The chemical problem at this site is to cover a largely helical surface on which small alanines and other nonpolar side chains lie between charged glutamates and arginines. A binder has to bury the former while leaving the latter either solvated or paired. The target is a DUF4351 domain-containing protein from an unclassified Rhodopirellula, possibly a single domain of it, and the binder is an antibody Fv. All structures and outcomes described here are computational predictions, and none has been tested experimentally.

Target sequence: MQRDEQARLEAAEERGEARGEAIGRVRVLQSLAGVAESTIEDLRMRSSEELAAMEVALKRQLRERN

Starting Fv: VH: QVQLVQSGAEVKKPGSSVKVSCKASGGTIDDSYVSWVRQAPGQGLEWMGWIFPGADKINYAQKFQGRVIITADESSNTAYMELNSLKSEDTAVYYCAKNKEYDVRTNSNDGLYVLEIWGQGTMVTVSS VL: DIVLTQTPLSLPVSLGDQASISCRSSQSVVDSNGNTQLHWYLQKPGQSPKLLIYKVSNRASGVPDRFSGSGSGTDFTLKISRVEAEDLGVYFCSQTKSLDPLTFGAGTKLELK

Here is the predicted structure of the unmutated complex.
């Protein structure tokens, strides 16, 4: 495998792991906030921008309510 | 009732840099995307990039890569746009704009990417 | 880049007229969630742009119901049922299906005859 192809594969793995972690965090935050949990399938369809916005908003709600 | 107030007009020489500030009030700068958009005199709107401070995300339009730096200072509730190596064609009004927030209650990203709140604009004139 | 083409570029009207502005995109603006990311802004003389309609047909807060948006795929329309003086200015369509970069139409100037 060429070095450039290896670097692209490693970058893709890191993005997949980061995305999976974001999905998990959002579901945990939804449960803690007492709102309806999105399905894993639904969150997999969301962009990384959407997941980031969901996480920030959920954390803010938890801070303000508690 | 979020408001964005930008720094005042600037006159710059070619080759110099400008840094425009955008201060939020009635809300925080870090809870959504903040975009920078410019408008040359008598022209349309051109998106330059955005920052989401609370998520540590930044994206630049390819046209401005290497010349634009977008930052935010959460403690002062202010976003900044710096444009380097100024040319006469950079003469424009520069706007900051804040996106709609994600709505937790409805689980809605309805309008997440729209520029809902705009600053008043900052005129930057680049001339010899 | 997704190119948005607005027609007409200038639209002279009398107050009370019906007005119609077109925006066509060079490719689909439907995102992976099925949302159509086509929006409209109004820039009144000497002011910053203001959000008017988002996701084709949703009116922003405080926007009168004489404004309506429609369309699908690549062909979109903004209509004003009865033009008032406060409606004069430049109308821009915008898309956020592609965020690299976001793009705007060139604008349609709504002005008195």
């Amino acid at each position: 495998m060429q070095r450039d192809e290896q670097a692209r594969l490693e970058a893709a793995e890191e993005r997949g792991e980061a995305r999976g972690e974001a999905i998990g965090r959002v579901r945990v935050l939804q449960s803690l906030a007492g709102v309806a949990e999105s399905t894993i399938e639904d969150l997999r369809m969301r962009s990384s921008e959407e997941l980031a916005a969901m996480e920030v908003a959920l954390k803010r709600q938890l801070r303000e309510r508690n | 009732q979020v408001q964005l107030v930008q720094s005042g007009a600037e006159v710059k020489k070619p080759g110099s840099s400008v840094k425009v500030s955008c201060k939020a009030s009635g809300g925080t700068i870090d809870d959504s995307y903040v975009s920078w958009v410019r408008q040359a005199p008598g022209q349309g709107l051109e998106w330059m990039g955005w920052i989401f401070p609370g998520a540590d995300k930044i994206n630049y339009a390819q046209k401005f890569q290497g010349r634009v730096i977008i930052t935010a200072d959460e403690s002062s509730n202010t976003a900044y746009m710096e444009l380097n190596s100024l040319k006469s064609e950079d003469t424009a009004v520069y706007y900051c704009a804040k996106n709609k927030e994600y709505d937790v209650r409805t689980n809605s990203n309805d309008g997440l990417y729209v520029l809902e709140i705009w600053g008043q604009g900052t005129m930057v004139t680049v001339s010899s | 880049d997704i190119v948005l083409t607005q027609t007409p570029l200038s639209l002279p009207v009398s107050l009370g007229d019906q007005a119609s502005i077109s925006c066509r995109s060079s490719q689909s603006v439907v995102d992976s969630n099925g949302n159509t990311q086509l929006h409209w802004y109004l820039q009144k003389p000497g002011q910053s742009p203001k959000l008017l309609i988002y996701k084709v047909s949703n009116r922003a807060s405080g926007v009168p119901d004489r404004f309506s948006g429609s369309g699908s795929g690549t062909d979109f329309t903004l209509k004003i049922s009865r033009v008032e003086a406060e409606d004069l200015g430049v109308y821009f369509c915008s898309q956020t299906k592609s965020l690299d970069p976001l793009t705007f139409g060139a604008g349609t100037k709504l002005e008195l005859k």

Numbering runs sequentially along each chain and follows no antibody scheme. The prefixes H: and L: mark the binder's heavy and light chains, and unprefixed residues belong to the target.

In the starting model, H:Tyr33, H:Trp50, H:Tyr113 and L:Leu99 gather around Glu49, while H:Asn109 and L:Asn33 hydrogen-bond to Glu50. H:Phe52, H:Tyr102 and H:Val104 cover the mostly nonpolar stretch from Ala53 to Leu58, and H:Asp31 and H:Glu101 form salt bridges with Arg60. This Fv is the initial lead, and each design is built on the current lead and compared with it.

The H:D30E variant should bind the target about as well as the current lead. H:Asp30, in CDR-H1, only grazes Val56, and glutamate does the same. The extra methylene preserves the charge and finds no new partner at this edge of the interface. The substitution is not retained.

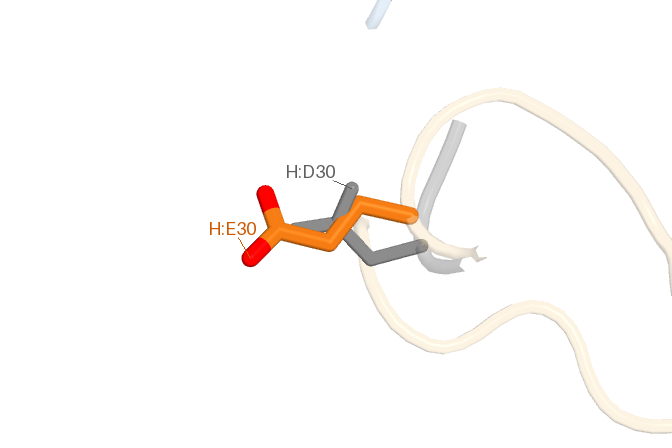
H:D30E is shown with the old side chain in gray and the new one in orange; target residues, blue in these close-ups, are too distant to appear here. Throughout, dashed lines are the polar contacts of just the one model drawn; some don't hold up in repeat predictions, and the text doesn't count them.

H:G54F leaves the predicted hold on the target as it was. H:Gly54, in CDR-H2, scarcely reaches Val56, whereas phenylalanine lies against Ala52, Glu55 and Val56. Its neighbors adjust: H:Phe52 trades Val56 for Glu49 and Ala52, H:Asp31 picks up Val56, H:Lys57 leaves Ala52, and H:Asn109 loses its hydrogen bond to Glu50. The ring seems to redistribute contact more than add to it, and glycine stays.

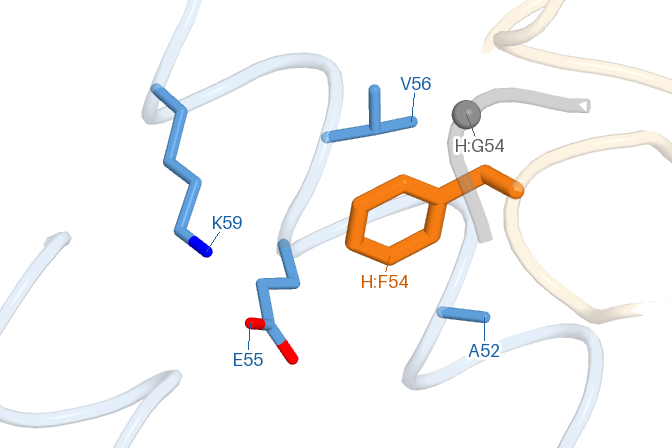
H:G54F is shown with Ala52, Glu55, Val56 and Lys59.

With H:Y102H, the interface is likely equal in strength to that of the current lead. H:Tyr102, in CDR-H3, rests on Ala53, Met54 and Ala57, and histidine keeps all three. A smaller, more polar ring can apparently still lie across the methyl groups and the methionine. With no predicted gain, the lead keeps tyrosine.

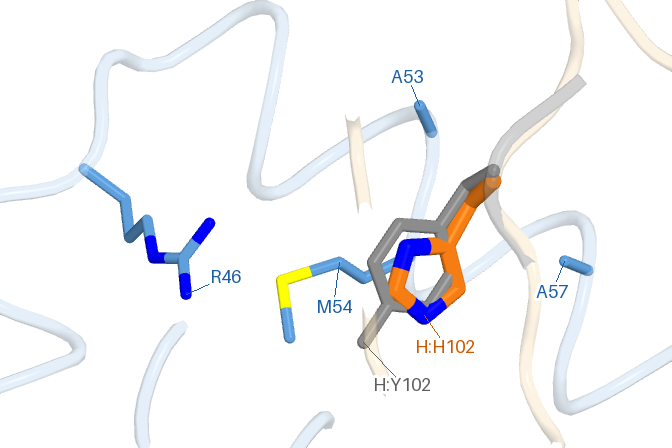
H:Y102H is shown with Arg46, Ala53, Met54 and Ala57.

Binding with H:Y33F and H:N109T together is predicted to hold. In CDR-H1, phenylalanine sits against Glu49 as tyrosine does, suggesting that the hydroxyl is dispensable in this background. In CDR-H3, H:Asn109 both leans on Glu50 and hydrogen-bonds to it; threonine gives up the packing but bonds to Arg46 as well as Glu50. The exchange of polar contacts brings no net benefit, and neither substitution is kept.

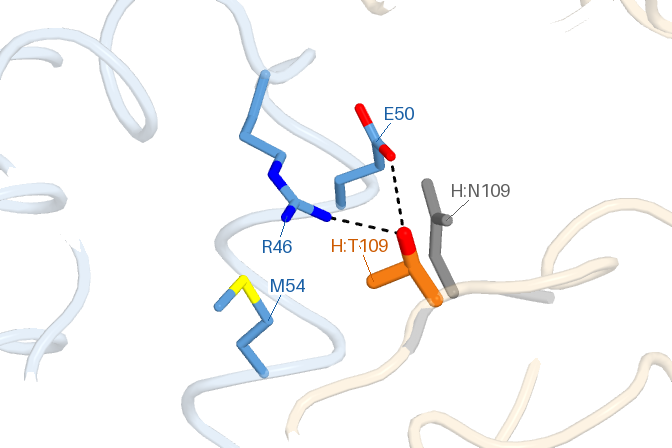
H:N109T is shown with Arg46, Glu50 and Met54.

The computed effect of H:Y33T with H:K57E is to reduce binding. In the lead, H:Tyr33 covers Glu49 and H:Lys57, in CDR-H2, contacts Ala52. The variant cannot be placed reliably on the target, so its contacts are unknown. Threonine may be too short to replace the ring, and the charge reversal brings a carboxylate toward an already acidic region. Either could be responsible, and both are discarded.

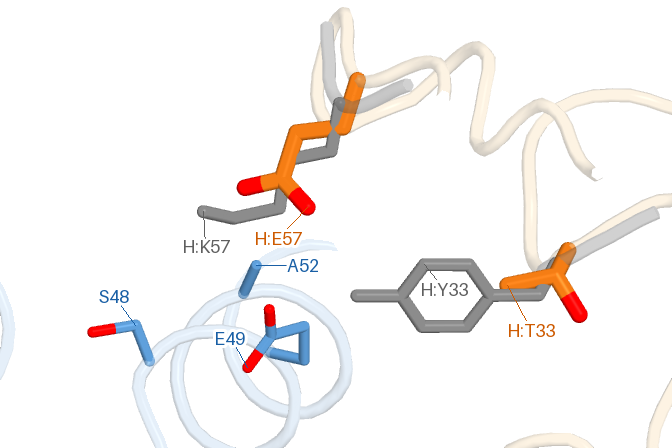
H:K57E and H:Y33T are shown with Ser48, Glu49 and Ala52.

The H:W50H variant should bind about as tightly as the current lead. The CDR-H2 indole touches Glu49, while the smaller imidazole makes no persistent target contact. The contacts of H:Lys57 with Ala52 and L:Leu99 with Glu49 also lapse, as does a hydrogen bond from H:Tyr113 to Ser47. New packing of H:Leu112 on Glu49 and H:Asp31 on Arg60 may compensate. Tryptophan remains, although it appears replaceable.

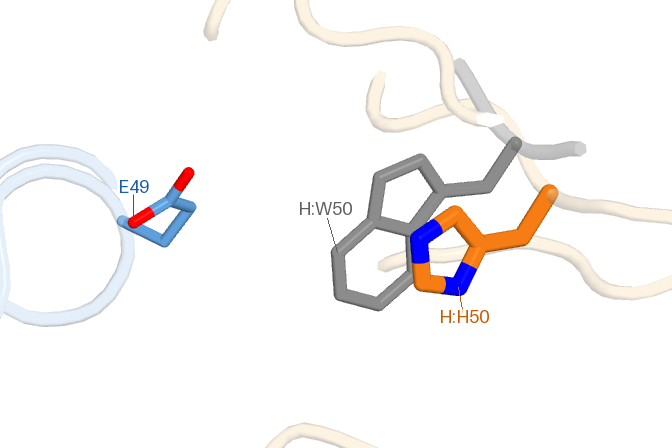
H:W50H is shown with Glu49.

H:Y102S combined with H:V104K loosens the predicted grip on the target. In the lead, these CDR-H3 residues cover adjoining surfaces: the tyrosine takes Ala53, Met54 and Ala57, and the valine takes Val35, Ala57, Leu58 and Gln61. No dependable binding arrangement emerges for the variant. Removing a ring and introducing a charge both plausibly work against burial of this nonpolar patch, but their effects cannot be separated. The lead is unchanged.

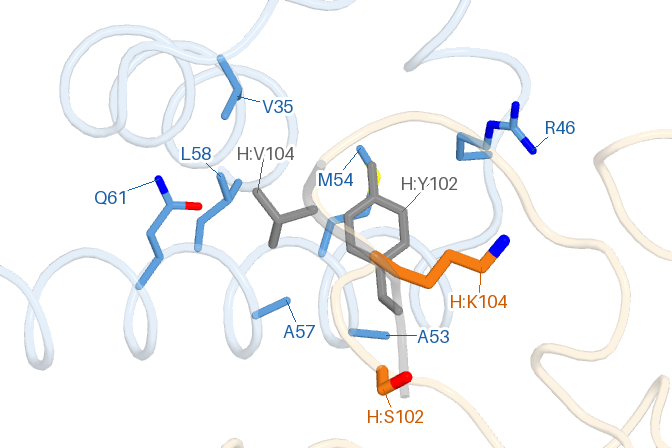
H:V104K and H:Y102S are shown with Val35, Arg46, Ala53, Met54, Ala57, Leu58 and Gln61.

With L:L99F, the interface is likely stronger than that of the current lead. Direct contact does not explain this, since leucine at this CDR-L3 position packs against Glu49 and phenylalanine merely brushes it. Elsewhere, H:Phe52 gains Ala52 and H:Tyr113 forms a hydrogen bond to Glu50, while the bonds from H:Asn107 to Ser38 and from H:Asn109 to Glu50 disappear. The larger ring may act by reseating the surrounding loops. L:L99F is carried into the new lead.

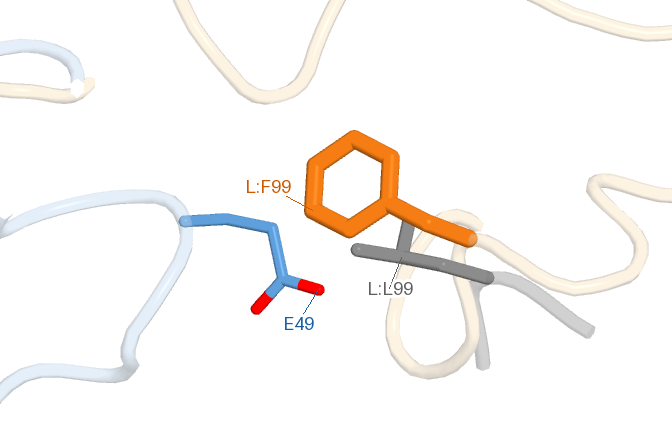
L:L99F is shown with Glu49.

Binding with H:D30S and H:N109F is predicted to improve greatly. Serine, like aspartate, only skims Val56. H:Asn109, which in this lead rests on Glu50 without a hydrogen bond, gives way to a ring spanning Arg46, Glu50 and Met54. Phenylalanine suits such a surface because it can cover both methionine and the aliphatic stems of charged side chains.

The predicted gain comes despite the loss of H:Phe52 contact with Ala52, H:Leu112 contact with Glu50, and a hydrogen bond from H:Tyr33 to the Glu49 backbone. The new ring is the likelier cause, but removal of the H:Asp30 charge is not tested separately. Both substitutions join the lead.

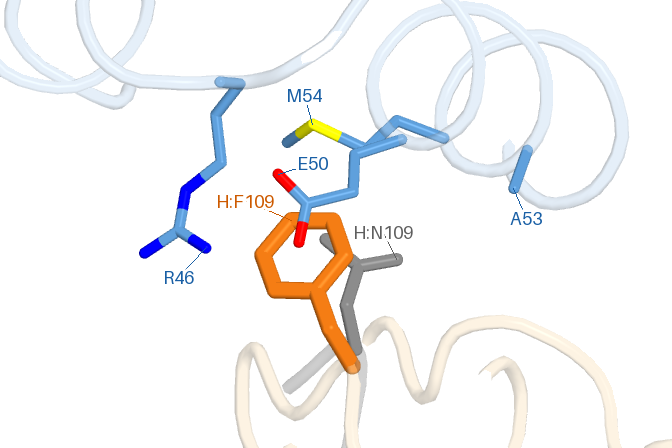
H:N109F is shown with Arg46, Glu50, Ala53 and Met54.

The modelled effect of H:F52L with H:V104P is to weaken binding. In CDR-H2, leucine keeps Val56 but touches Ala52 in place of Ala53. Proline keeps Ala57 and Leu58, loses Val35, and would also constrain the CDR-H3 backbone. H:Asp31 gains packing on Val56 and Arg60, and H:Tyr33 recovers its bond to the Glu49 backbone, but these do not suffice. Both replacements are nonpolar, so shape appears to matter as well as hydrophobicity. Neither is adopted.

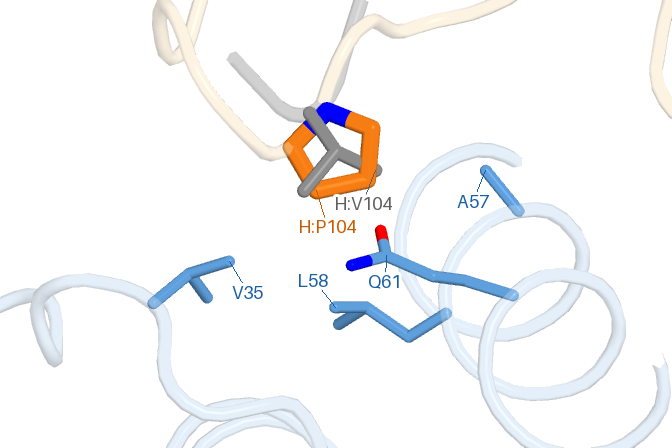
H:V104P is shown with Val35, Ala57, Leu58 and Gln61.

The variant carrying H:F52D and H:N107I should bind far less tightly than the current lead. H:Phe52 covers Ala53 and Val56, whereas H:Asn107, in CDR-H3, has only a glancing contact with Met54. The variant's position on the target is too uncertain for contacts to be assigned. A carboxylate facing alanine and valine would shed water without gaining a partner, making H:F52D the stronger suspect, although the isoleucine could also disturb its loop. Both are dropped.

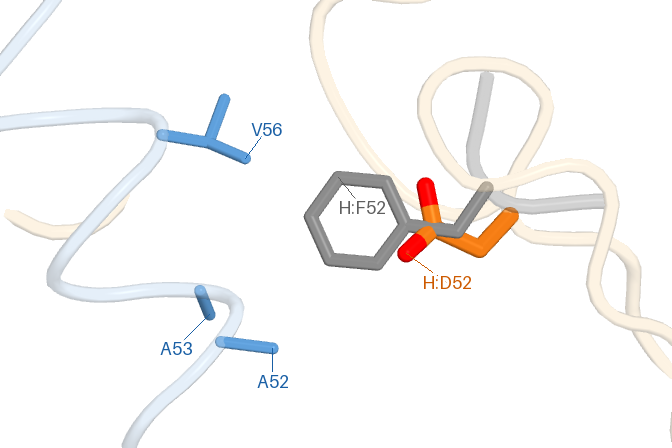
H:F52D is shown with Ala52, Ala53 and Val56.

H:K100G together with L:P101D tightens the predicted hold on the target. Neither position, in CDR-H3 and CDR-L3 respectively, contacts the target consistently before or after substitution. The changes appear elsewhere: H:Tyr33 bonds to the Glu49 backbone, H:Trp50 settles on Glu49, and H:Phe52 regains Ala52. Introducing glycine and removing proline could each give a loop more freedom to fit, but that is an inference, and neither can be credited alone. The pair is carried forward.

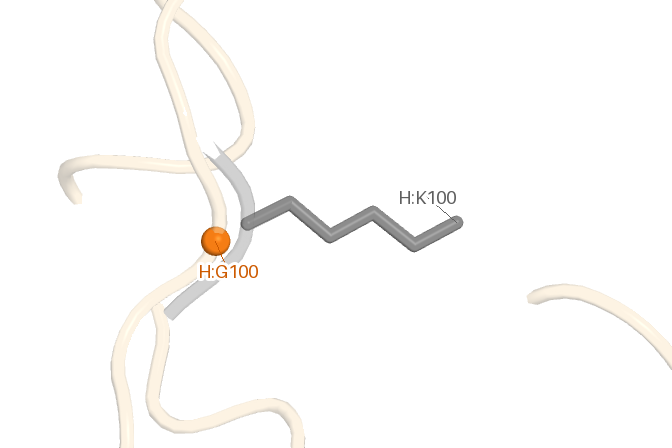
H:K100G is shown, with no target residue near enough to be drawn.

With L:L102I, the interface is likely as strong as that of the current lead. Neither isomer makes a lasting target contact from this CDR-L3 position, and moving the branch point preserves size and hydrophobicity. Leucine is retained.

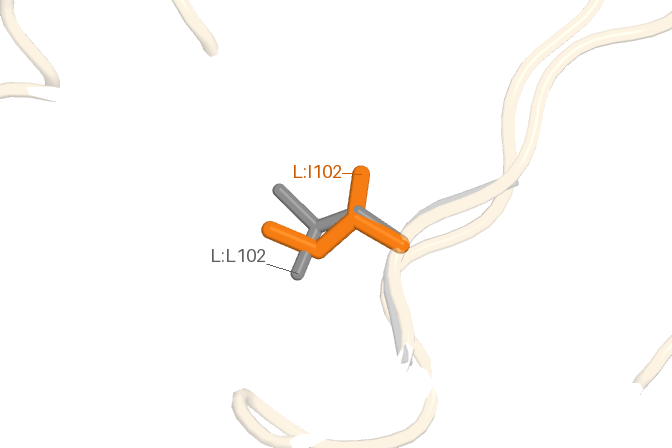
L:L102I is shown, with no target residue in range.

Binding with H:Y102S and L:S32G is predicted to worsen sharply. Serine hydrogen-bonds to the Ala53 backbone but loses the tyrosine's packing on Ala53, Met54 and Ala57, and H:Val104 also comes away from Ala57. In CDR-L1, glycine gives up a faint contact with Met45. Both designs containing H:Y102S fare poorly, whereas histidine is tolerated, suggesting that a hydrogen bond cannot replace coverage of this patch. Serine is never tested alone there, however. The lead stands.

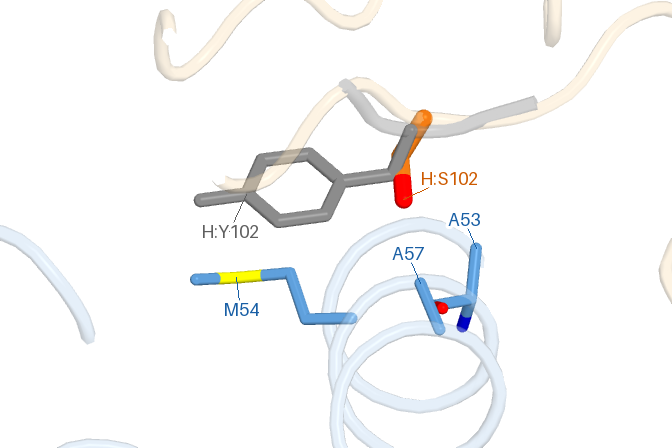
H:Y102S is shown with Ala53, Met54 and Ala57.

The computed effect of H:Y33S with H:Y102I is to diminish binding. H:Ser33 loses both the packing on Glu49 and the hydrogen bond to its backbone. H:Ile102 retains Ala53, Met54 and Ala57, although H:Val104 slips off Ala57 and H:Phe52 off Ala52. A close approach between the like charges of L:Asp100 and Glu49 is relieved, without rescuing the design. Loss of the H:33 ring would fit the earlier results with threonine and phenylalanine, but isoleucine may share responsibility. Neither substitution is kept.

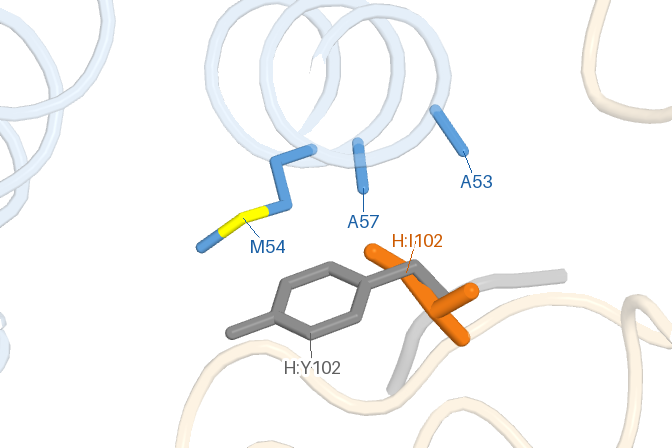
H:Y102I is shown with Ala53, Met54 and Ala57.

The best design overall carries H:D30S, H:K100G, H:N109F, L:L99F and L:P101D. It is predicted to bind far more tightly than the starting Fv, and its interface is modelled with confidence.

Final Fv: VH: QVQLVQSGAEVKKPGSSVKVSCKASGGTISDSYVSWVRQAPGQGLEWMGWIFPGADKINYAQKFQGRVIITADESSNTAYMELNSLKSEDTAVYYCAKNGEYDVRTNSFDGLYVLEIWGQGTMVTVSS VL: DIVLTQTPLSLPVSLGDQASISCRSSQSVVDSNGNTQLHWYLQKPGQSPKLLIYKVSNRASGVPDRFSGSGSGTDFTLKISRVEAEDLGVYFCSQTKSFDDLTFGAGTKLELK

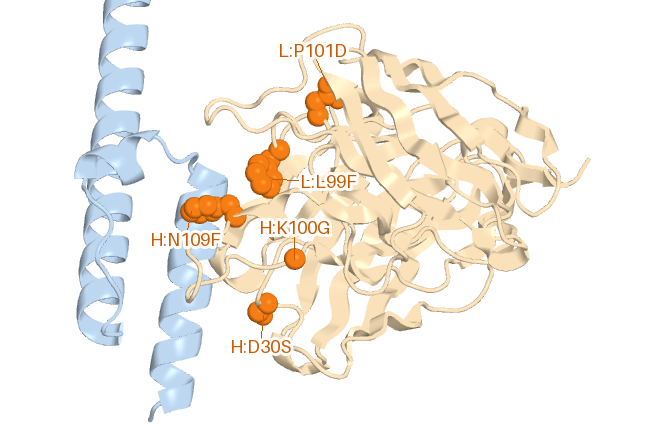
The final complex is shown with the target in pale blue, the binder in pale orange, and side chains that differ from the start as orange spheres.

For this target, the predictions favor broad nonpolar coverage of the helical face, with polar partners at its margins. The core calls for phenylalanine at H:109 over Arg46, Glu50 and Met54, phenylalanine at H:52 over Ala52, Ala53 and Val56, tyrosine or histidine at H:102 over Ala53, Met54 and Ala57, and valine at H:104 reaching Val35, Ala57 and Leu58. Near Glu49, aromatic rings are favored at H:33 and L:99. H:Asp31 and H:Glu101 pair with Arg60, and H:Tyr113 and L:Asn33 hydrogen-bond to Glu50, although none of these four is varied. Glycine at H:100 and aspartate at L:101 are favored as a pair, apparently indirectly.

The predictions argue against small polar residues at H:33 or H:102, charges facing the nonpolar patch from H:52 or H:104, and the combination of leucine at H:52 with proline at H:104. These cautions all rest on paired substitutions, so individual assignments remain tentative. L:Asp100 still lies close to Glu49, a possible repulsion that the final design leaves unresolved.